# A nanobody on the helical face of ParE

The nanobody covered a mostly helical surface of the plasmid stabilization system protein ParE from Belliella, where nonpolar side chains lay among charged ones beside a strand tryptophan. Nothing was measured experimentally: structures and binding effects alike were computational predictions.

Target: MNYKVVWTEEAEISLSEVIDYLDKKWYQKQVLRFLEKLDKTISIVRETPLIYPEFGPLKVRRALINKQTSLFFKIEKDDIIILSVRDNKRSPRF

Starting nanobody: EVQLQASGGGFVQPGGSLRLSCAASGSDIGNRPMGWFRQAPGKEREFVSAILSLSSGSSYYADSVKGRFTISRDNSKNTVYLQMNSLRAEDTATYYCAPIRADILDMPDDYWGQGTQVTVSS

Folding the sequences together gives this model.
């Protein structure tokens, strides 16, 4: 499967919010660690998206980035649509 | 191993623009998250911008450059760019490109190479 990764505007905004939260703690290393982990997570999702179970009526899937943060996506045809990046204690409404 | 060469720096007046290039050789950087970093004299190296891997390449910017800088990539040229607009004196620094990894800011000075100098002054 050769999926193209597509980011929604909401996903870009939610990513920025996570990064801004990390950056406020004065630790650029936390931002860099998160970005590295996020990128690796997206690579795994691209390669094997079907291993992540769907939840809810809108065919949303969740991949853990780390203990605190998850990536939410869906599959449409040949695309993986990144929907949001969220703190694990803050469930998105889909 | 990837060899990265940053270029495109120069002297510019406040409000001006520059475009930096980060050309890679040795391996393909399209699968790697890439970043721009900078170091002003007497300061520690700091993160400026990142672009994730994969086709659309989501990007992130440090607050100090949001709205003024744009990171992009051209995978056919194995190159990452930083378009810097509305430059200010505080943007004066040596700029470096590197892969995004958790320990990148801990790397010794010889890892980073020469970078490219950006000088913004009246």
């Amino acid at each position: 499967m050769n999926y193209k990764v597509v980011w929604t505007e909401e996903a870009e905004i939610s990513l920025s919010e996570v990064i801004d939260y990390l950056d406020k703690k004065w630790y650029q290393k936390q931002v860099l660690r998160f970005l590295e982990k996020l990128d690796k997570t997206i690579s795994i999702v691209r390669e094997t998206p079907l291993i992540y179970p769907e939840f809810g009526p809108l065919k949303v899937r969740r991949a853990l980035i780390n203990k605190q943060t998850s990536l939410f996506f869906k599959i449409e045809k040949d695309d993986i649509i990144i929907l949001s990046v969220r703190d694990n204690k803050r469930s998105p409404r889909f | 191993e990837v060899q990265l060469q940053a270029s495109g720096g120069g002297f510019v007046q406040p409000g001006g623009s520059l475009r930096l290039s980060c050309a890679a050789s040795g391996s393909d950087i399209g699968n790697r998250p890439m970043g721009w970093f900078r170091q002003a004299p007497g300061k520690e190296r700091e993160f400026v911008s990142a672009i994730l891997s994969l086709s659309s390449g989501s990007s992130y910017y440090a607050d100090s450059v949001k709205g003024r800088f744009t990171i992009s990539r051209d995978n056919s040229k194995n190159t990452v760019y930083l378009q810097m607009n509305s430059l200010r004196a505080e943007d004066t620094a040596t700029y470096y490109c590197a892969p995004i990894r958790a320990d990148i800011l801990d790397m010794p000075d010889d890892y980073w190479g020469q970078g490219t100098q950006v000088t913004v002054s009246s």

Numbering runs sequentially along each chain, without an antibody scheme. Each mutant was built on and compared with the current lead, initially the starting nanobody, and its edits were kept only where stated.

## CDR2 and the neighbouring loops

S59I changed a CDR2 serine with no lasting hold on the target. The mutant was expected to bind on par with the current lead. The isoleucine also found no partner, which probably explained its neutrality.

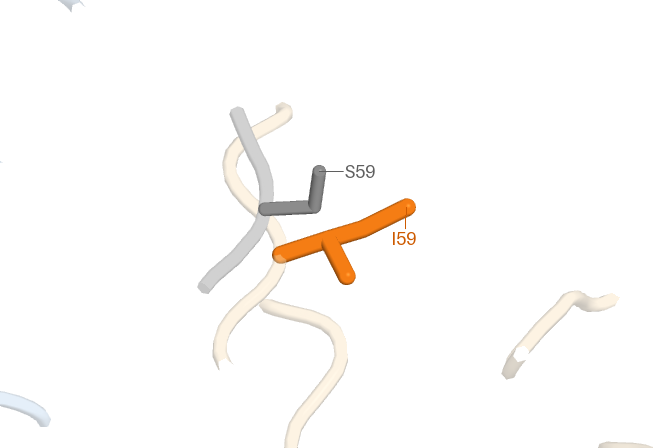
S59I, with the old side chain gray and the new one orange; target residues, blue in these close-ups, are too distant to appear here. Each close-up shows one of several predicted models, with close polar atoms joined by dashes; a bond that most other predictions lack is treated as absent in the text.

P33A+S55G+I100V+A102G altered P33, against target D39; the unengaged S55; I100, against target L32 and E36; and A102, which touched target R33 and hydrogen-bonded to E36 through its backbone. Predicted affinity was about the same. Binder G102 kept that bond, A33 added a backbone bond to target D39, and V100 met target L35 and E36, so small gains and losses may have cancelled.

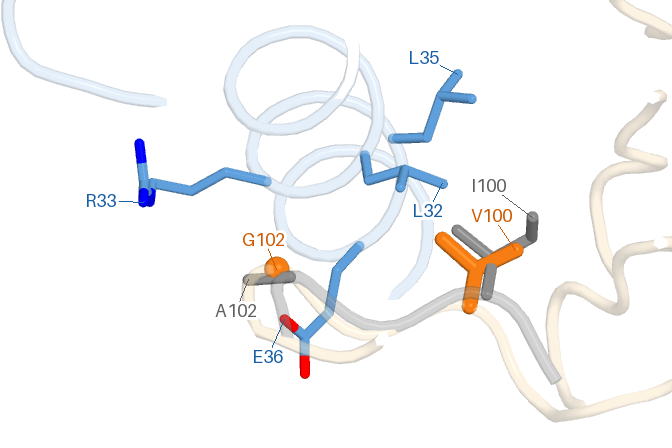
A102G and I100V beside target L32, R33, L35 and E36.

P33Q+S56G+S58A replaced the proline on target D39, a serine grazing target V5 and W7, and another resting on W7. Here the edits lowered predicted binding. Binder Q33 hydrogen-bonded to the backbone of target L35, but A58 lay against target E12 instead of W7, and binder S53 lost its backbone bond to target D39. A loosened CDR2 was a plausible cause.

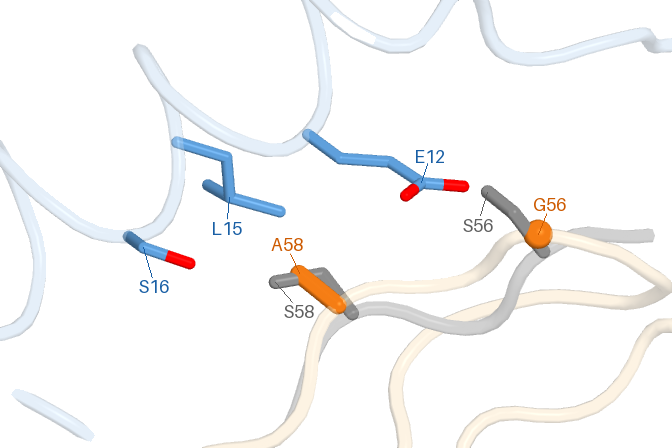
S58A and S56G near target E12, L15 and S16, with the old binder laid onto the new pose.

L52V+L54G+G57D changed L52, against target L38 and D39; L54, against target I42, S43 and R46; and the unengaged G57. The mutant was predicted to bind more tightly and became the current lead. The pose shifted: binder V52 settled against target W7, L15 and L35, D57 made a backbone hydrogen bond to target S16, and R32 formed a salt bridge with target D39. Burying valine in that nonpolar patch plausibly outweighed the lost contacts of binder L54, although no edit was isolated.

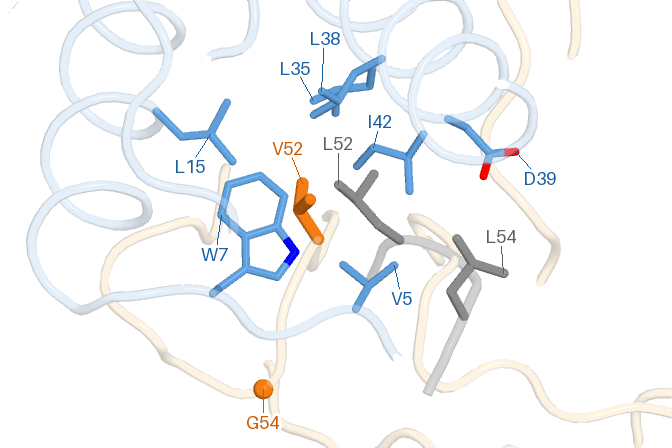
L52V and L54G among target W7, L15, L35, L38, D39 and I42.

## The acidic edge and the nonpolar patch

R32K+R101Y+L105A altered the arginine paired with target D39, another lying against target E36, and a leucine brushing target Q28. The mutant was predicted to be strongly affinity-lowering. No reliable complex emerged, so contacts could not explain it, though replacing both arginines beside acidic residues was suspect.

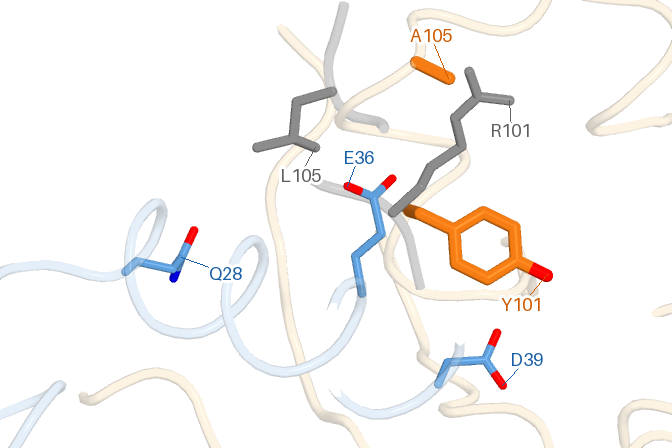
R101Y and L105A near target Q28, E36 and D39, with the mutant laid onto the earlier pose.

R32K+S58G+A102M changed the same partner of target D39, a serine skimming target E12, L15 and I19, and the alanine by target R33 and E36. Weaker binding than the current lead's was expected. Binder M102 preserved the alanine's contacts, but K32 only grazed target D39 and G58 touched nothing consistently. Lysine kept the charge yet perhaps lacked the reach and paired hydrogen bonds of arginine.

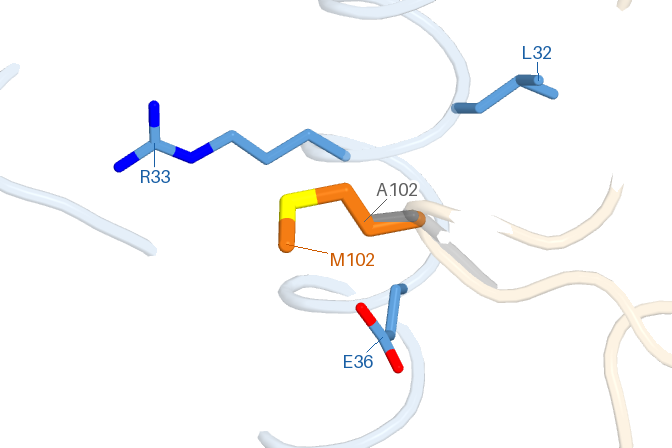
A102M beside target L32, R33 and E36.

R32V+V52R+S55T+A102Y replaced the arginine bridging to target D39, the valine on target W7, L15 and L35, a serine hydrogen-bonded to target E12, and the alanine by target R33 and E36. Computed affinity was far lower. The binder could not be placed with confidence; forcing a long, charged arginine into a nonpolar patch was one possible reason.

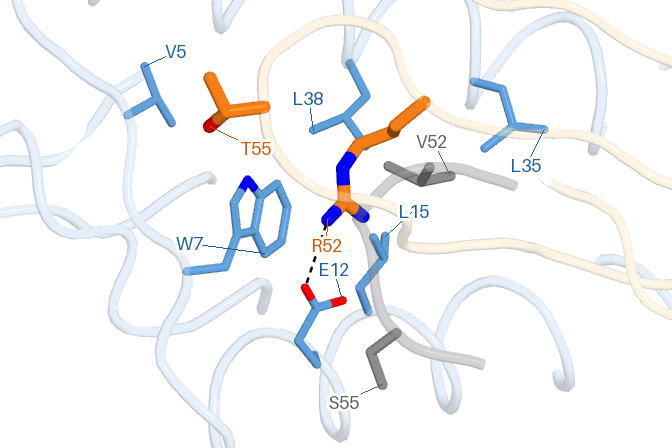
V52R and S55T near target W7, E12, L15, L35 and L38.

R32H+P33N+V52M+D57Y again edited the salt-bridging arginine and the valine in the patch, along with P33, against target L35 and D39, and D57, bonded to target S16 but near the like charge of E12. Here predicted binding fell sharply. The pose was uncertain, leaving no contacts with which to separate the edits.

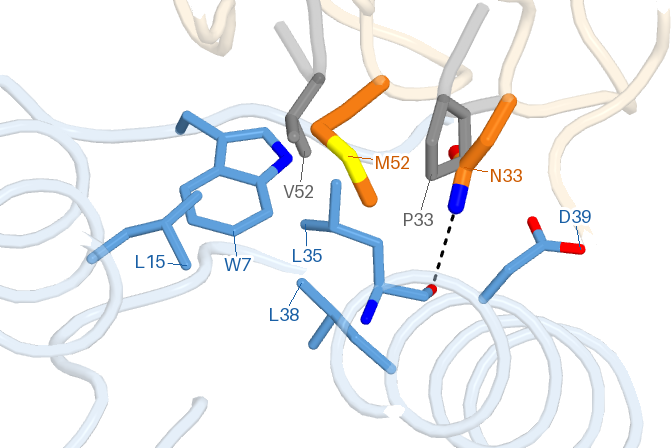
V52M and P33N near target W7, L15, L35, L38 and D39.

V52N changed only the valine against target W7, L15 and L35. After this edit the binder was expected to bind much more loosely. The asparagine just skimmed target W7, L15 and L38, and binder S53 and S55 lost their hydrogen bonds to target E12, although S56 and D57 gained some. Since asparagine is close to valine in size, its polar amide was probably what the patch rejected.

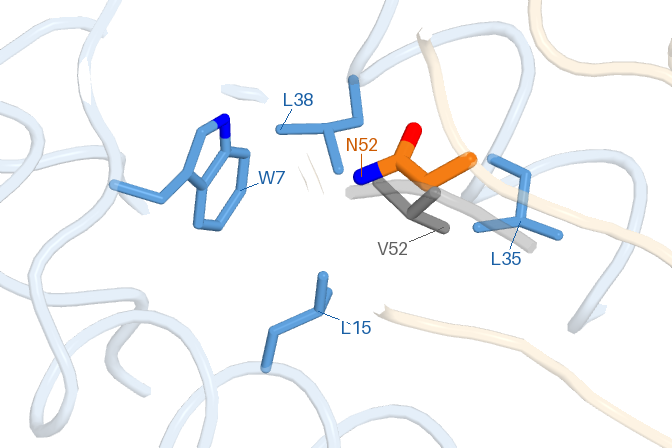
V52N facing target W7, L15, L35 and L38.

## CDR1 and CDR3 along the helix

D28T+R32Y+R101T+A102G altered the binder's unengaged D28, its arginines at target D39 and E36, and the alanine by target R33 and E36. The prediction classed it as strongly affinity-lowering. In a shifted pose, binder Y32 made no stable contact and T101 only brushed target L32 and E36, while G102 kept the backbone bond. Removing positive charge opposite an acidic edge seemed the likeliest cause.

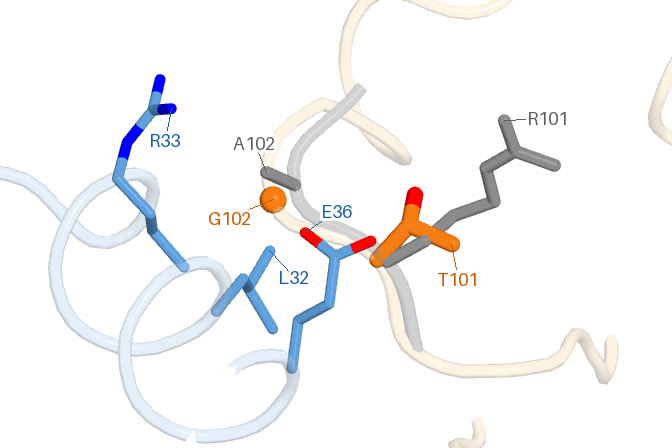
A102G and R101T beside target L32, R33 and E36.

N31D+P33L+V52L+S58A changed N31, against target V5; P33, on target L35 and D39; the valine in the patch; and the serine skimming target E12, L15 and I19. The mutant was expected to bind far more weakly than the current lead. Binder D31 paired with target R46, but the pose moved, L52 retained only target W7, and binder R32 lost its salt bridge. Framework contacts from the starting design returned, suggesting that leucine did not fit the valine's seat.

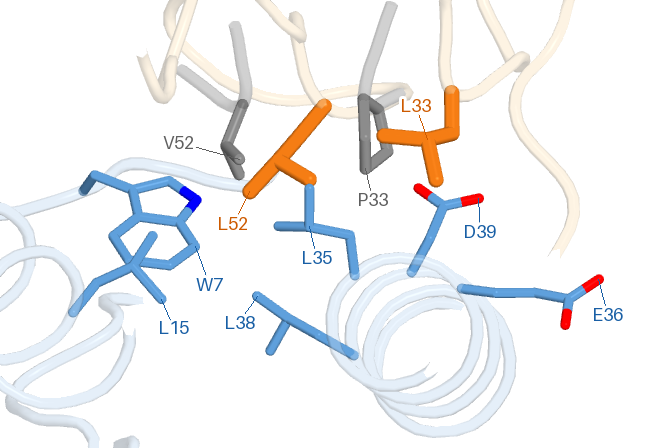
V52L and P33L near target W7, L15, L35, L38 and D39.

N31W+P33H+A102N enlarged the residues touching target V5, target L35 and D39, and target R33 and E36, respectively. Modelled affinity was much lower. With no trustworthy pose, crowding by the two new CDR1 rings remained only a guess.

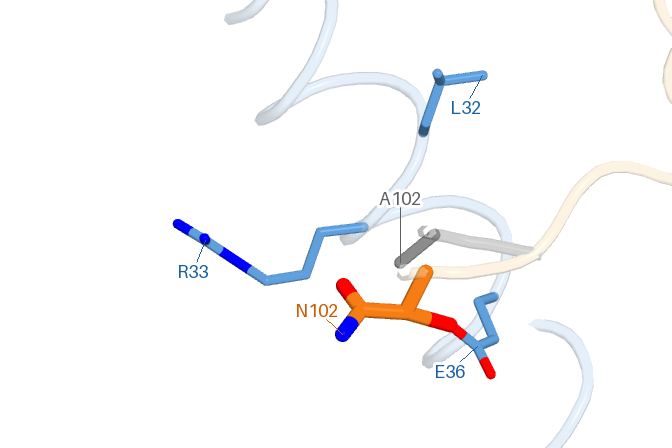
A102N beside target L32, R33 and E36.

N31K+D57E+I100W+I104F replaced the asparagine on target V5, the aspartate by target E12 and S16, I100 against target L32 and L35, and I104, which grazed target L32. Here the edits greatly lowered predicted binding. The complex was too uncertain to interpret, though two aromatics may have overfilled the space along the helix.

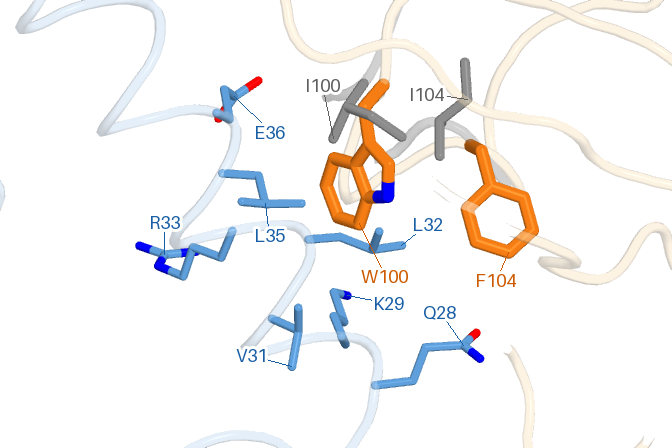
I100W and I104F near target L32, L35 and E36, with the mutant laid onto the earlier pose.

## CDR2 beside target W7 and E12

N31D+S53K+D57Y+S58V changed the asparagine on target V5; S53, touching target W7 and hydrogen-bonded to E12; the aspartate near target E12 and S16; and the serine skimming target E12, L15 and I19. This mutant was predicted to bind more tightly and became the current lead. Binder D31 formed a salt bridge with target R46, V58 rested on target E12 and L15, and Y57 removed an acid from beside target E12. Together these plausibly outweighed the scant contact of binder K53 and the loss of binder R32's salt bridge.

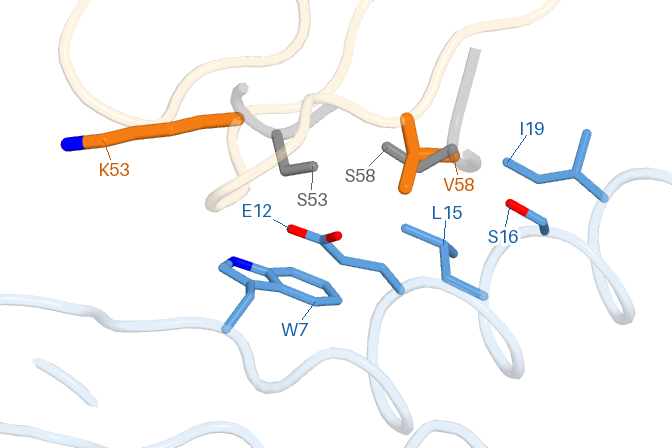
S58V and S53K near target W7, E12, L15, S16 and I19.

D31Q+V52M+A102G altered the partner of target R46, the valine on target L15 and L35, and the alanine by target R33 and E36. It was computed to be strongly affinity-lowering. Binder Q31 kept only a hydrogen bond to target R46, M52 moved to target L38 and D39, and binder Y60 lost target D23 and Q28. The pose had slid toward the starting arrangement, perhaps because methionine was too long for the patch.

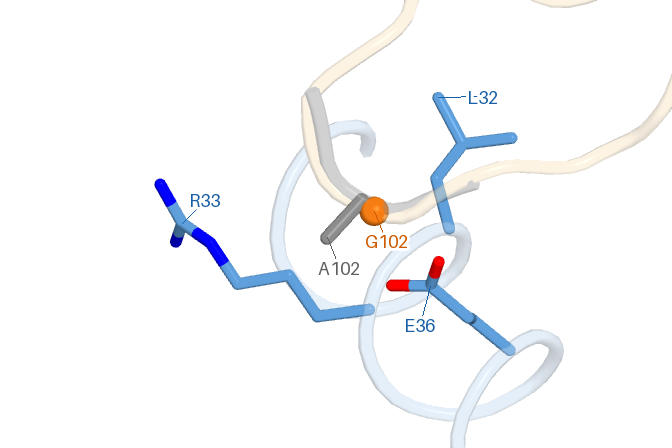
A102G beside target L32, R33 and E36.

D31N+V52L+K53S+V58S replaced the aspartate paired with target R46, the lysine brushing target W7, and both valines on target L15. Binding was expected to be far weaker than the current lead's. The pose shifted, with binder L52 on target L38, S53 bonded to target D39 and S58 bonded to target E12. Those hydrogen bonds apparently could not replace the salt bridge and the nonpolar cover over target L15.

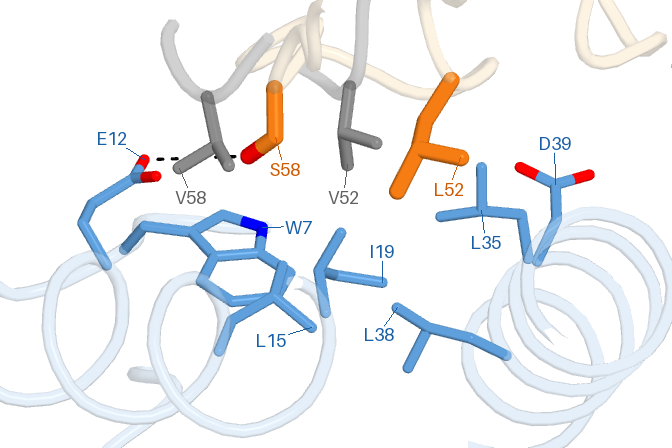
V52L and V58S near target W7, E12, L15, L35 and L38.

Y57L changed a tyrosine that only grazed target E12. Predicted affinity stayed about the same. The leucine lightly touched target E12 and S16, and binder R32 regained its salt bridge with target D39. The ring seemed dispensable at this peripheral position.

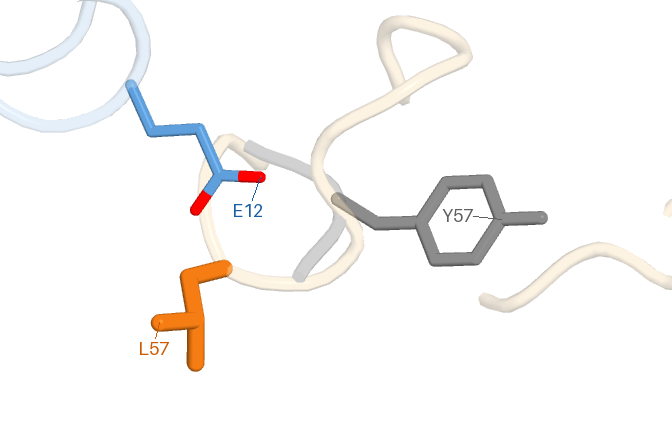
Y57L beside target E12, with the old binder laid onto the new pose.

K53S changed the lysine brushing target W7 back to serine. Here the edit raised predicted binding, and the mutant became the current lead. The serine was just as loosely engaged, but binder R32 now lay against target D39 and formed the salt bridge. Shedding a long cationic side chain may have helped that arginine settle, although the bridge had also returned with Y57L without a gain, so it was an incomplete explanation.

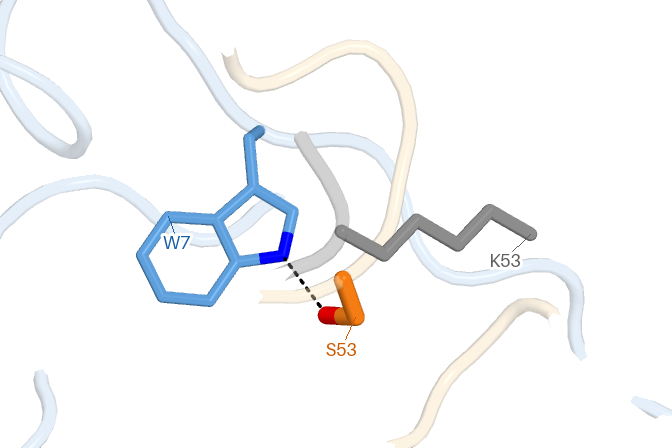
K53S beside target W7.

P33A+S55D+V58G altered the proline on target L35 and D39, a serine grazing target E12, and the valine on target E12 and L15. The mutant was predicted to bind much more loosely. Binder D55 reached target K4 and made a backbone hydrogen bond with V5, but A33 lost target L35 and G58 lost target L15. Uncovering both leucines probably cost more than the new contacts returned.

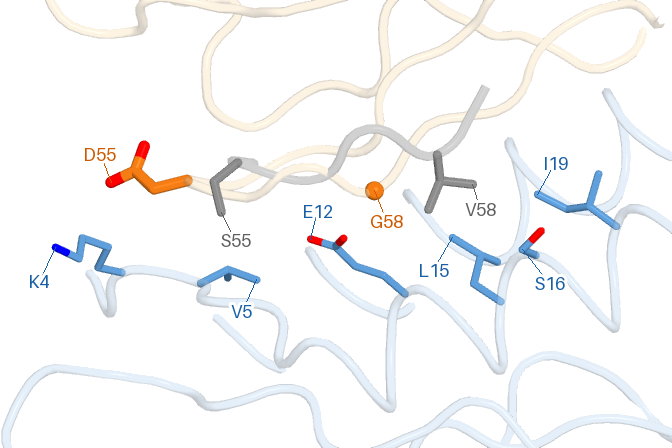
V58G and S55D near target K4, V5, E12, L15, S16 and I19.

## What this surface wants

The best design was the K53S mutant, which differed from the start by N31D+L52V+L54G+G57Y+S58V. It had a confidently modelled interface and was predicted to bind far better than the starting nanobody.

Final nanobody: EVQLQASGGGFVQPGGSLRLSCAASGSDIGDRPMGWFRQAPGKEREFVSAIVSGSSYVSYYADSVKGRFTISRDNSKNTVYLQMNSLRAEDTATYYCAPIRADILDMPDDYWGQGTQVTVSS

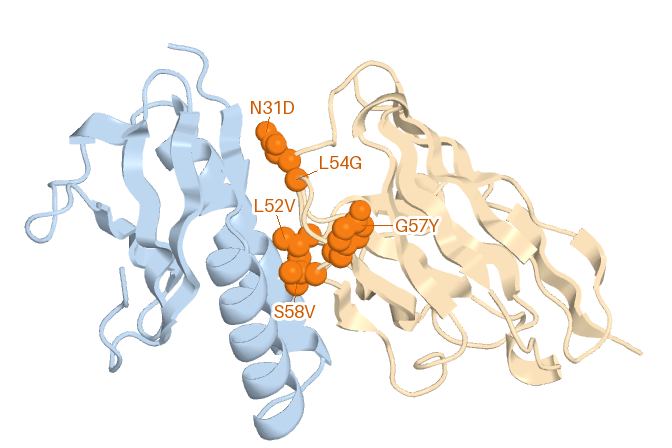
The final complex, with the target pale blue, the binder pale orange and side chains that differ from the start as orange spheres.

The predictions favored compact nonpolar side chains over target L15 and L35: valine at binder positions 52 and 58, with P33 and I100 alongside. Position 52 had the clearest evidence, since asparagine alone was very costly; longer residues there also fared badly, though always with other edits. The binder's unedited framework residues F47 and Y60 covered target I19, D23, Q28, V31 and L32 between them.

Around this core, the predictions favored complementary charge, with binder R32 facing target D39 and binder D106 facing target K29. Aspartate at binder position 31 could pair with target R46, but that bridge was not among the final design's main contacts. Binder position 102 bonded to target E36 through its backbone, position 53 did better with serine than lysine, and position 57 accepted tyrosine or leucine. The changes to avoid were polarity or extra length at binder position 52 and, on the weaker evidence of combined edits, replacing arginine 32 or 101, shrinking valine 58, or crowding CDR1 and CDR3 with large rings.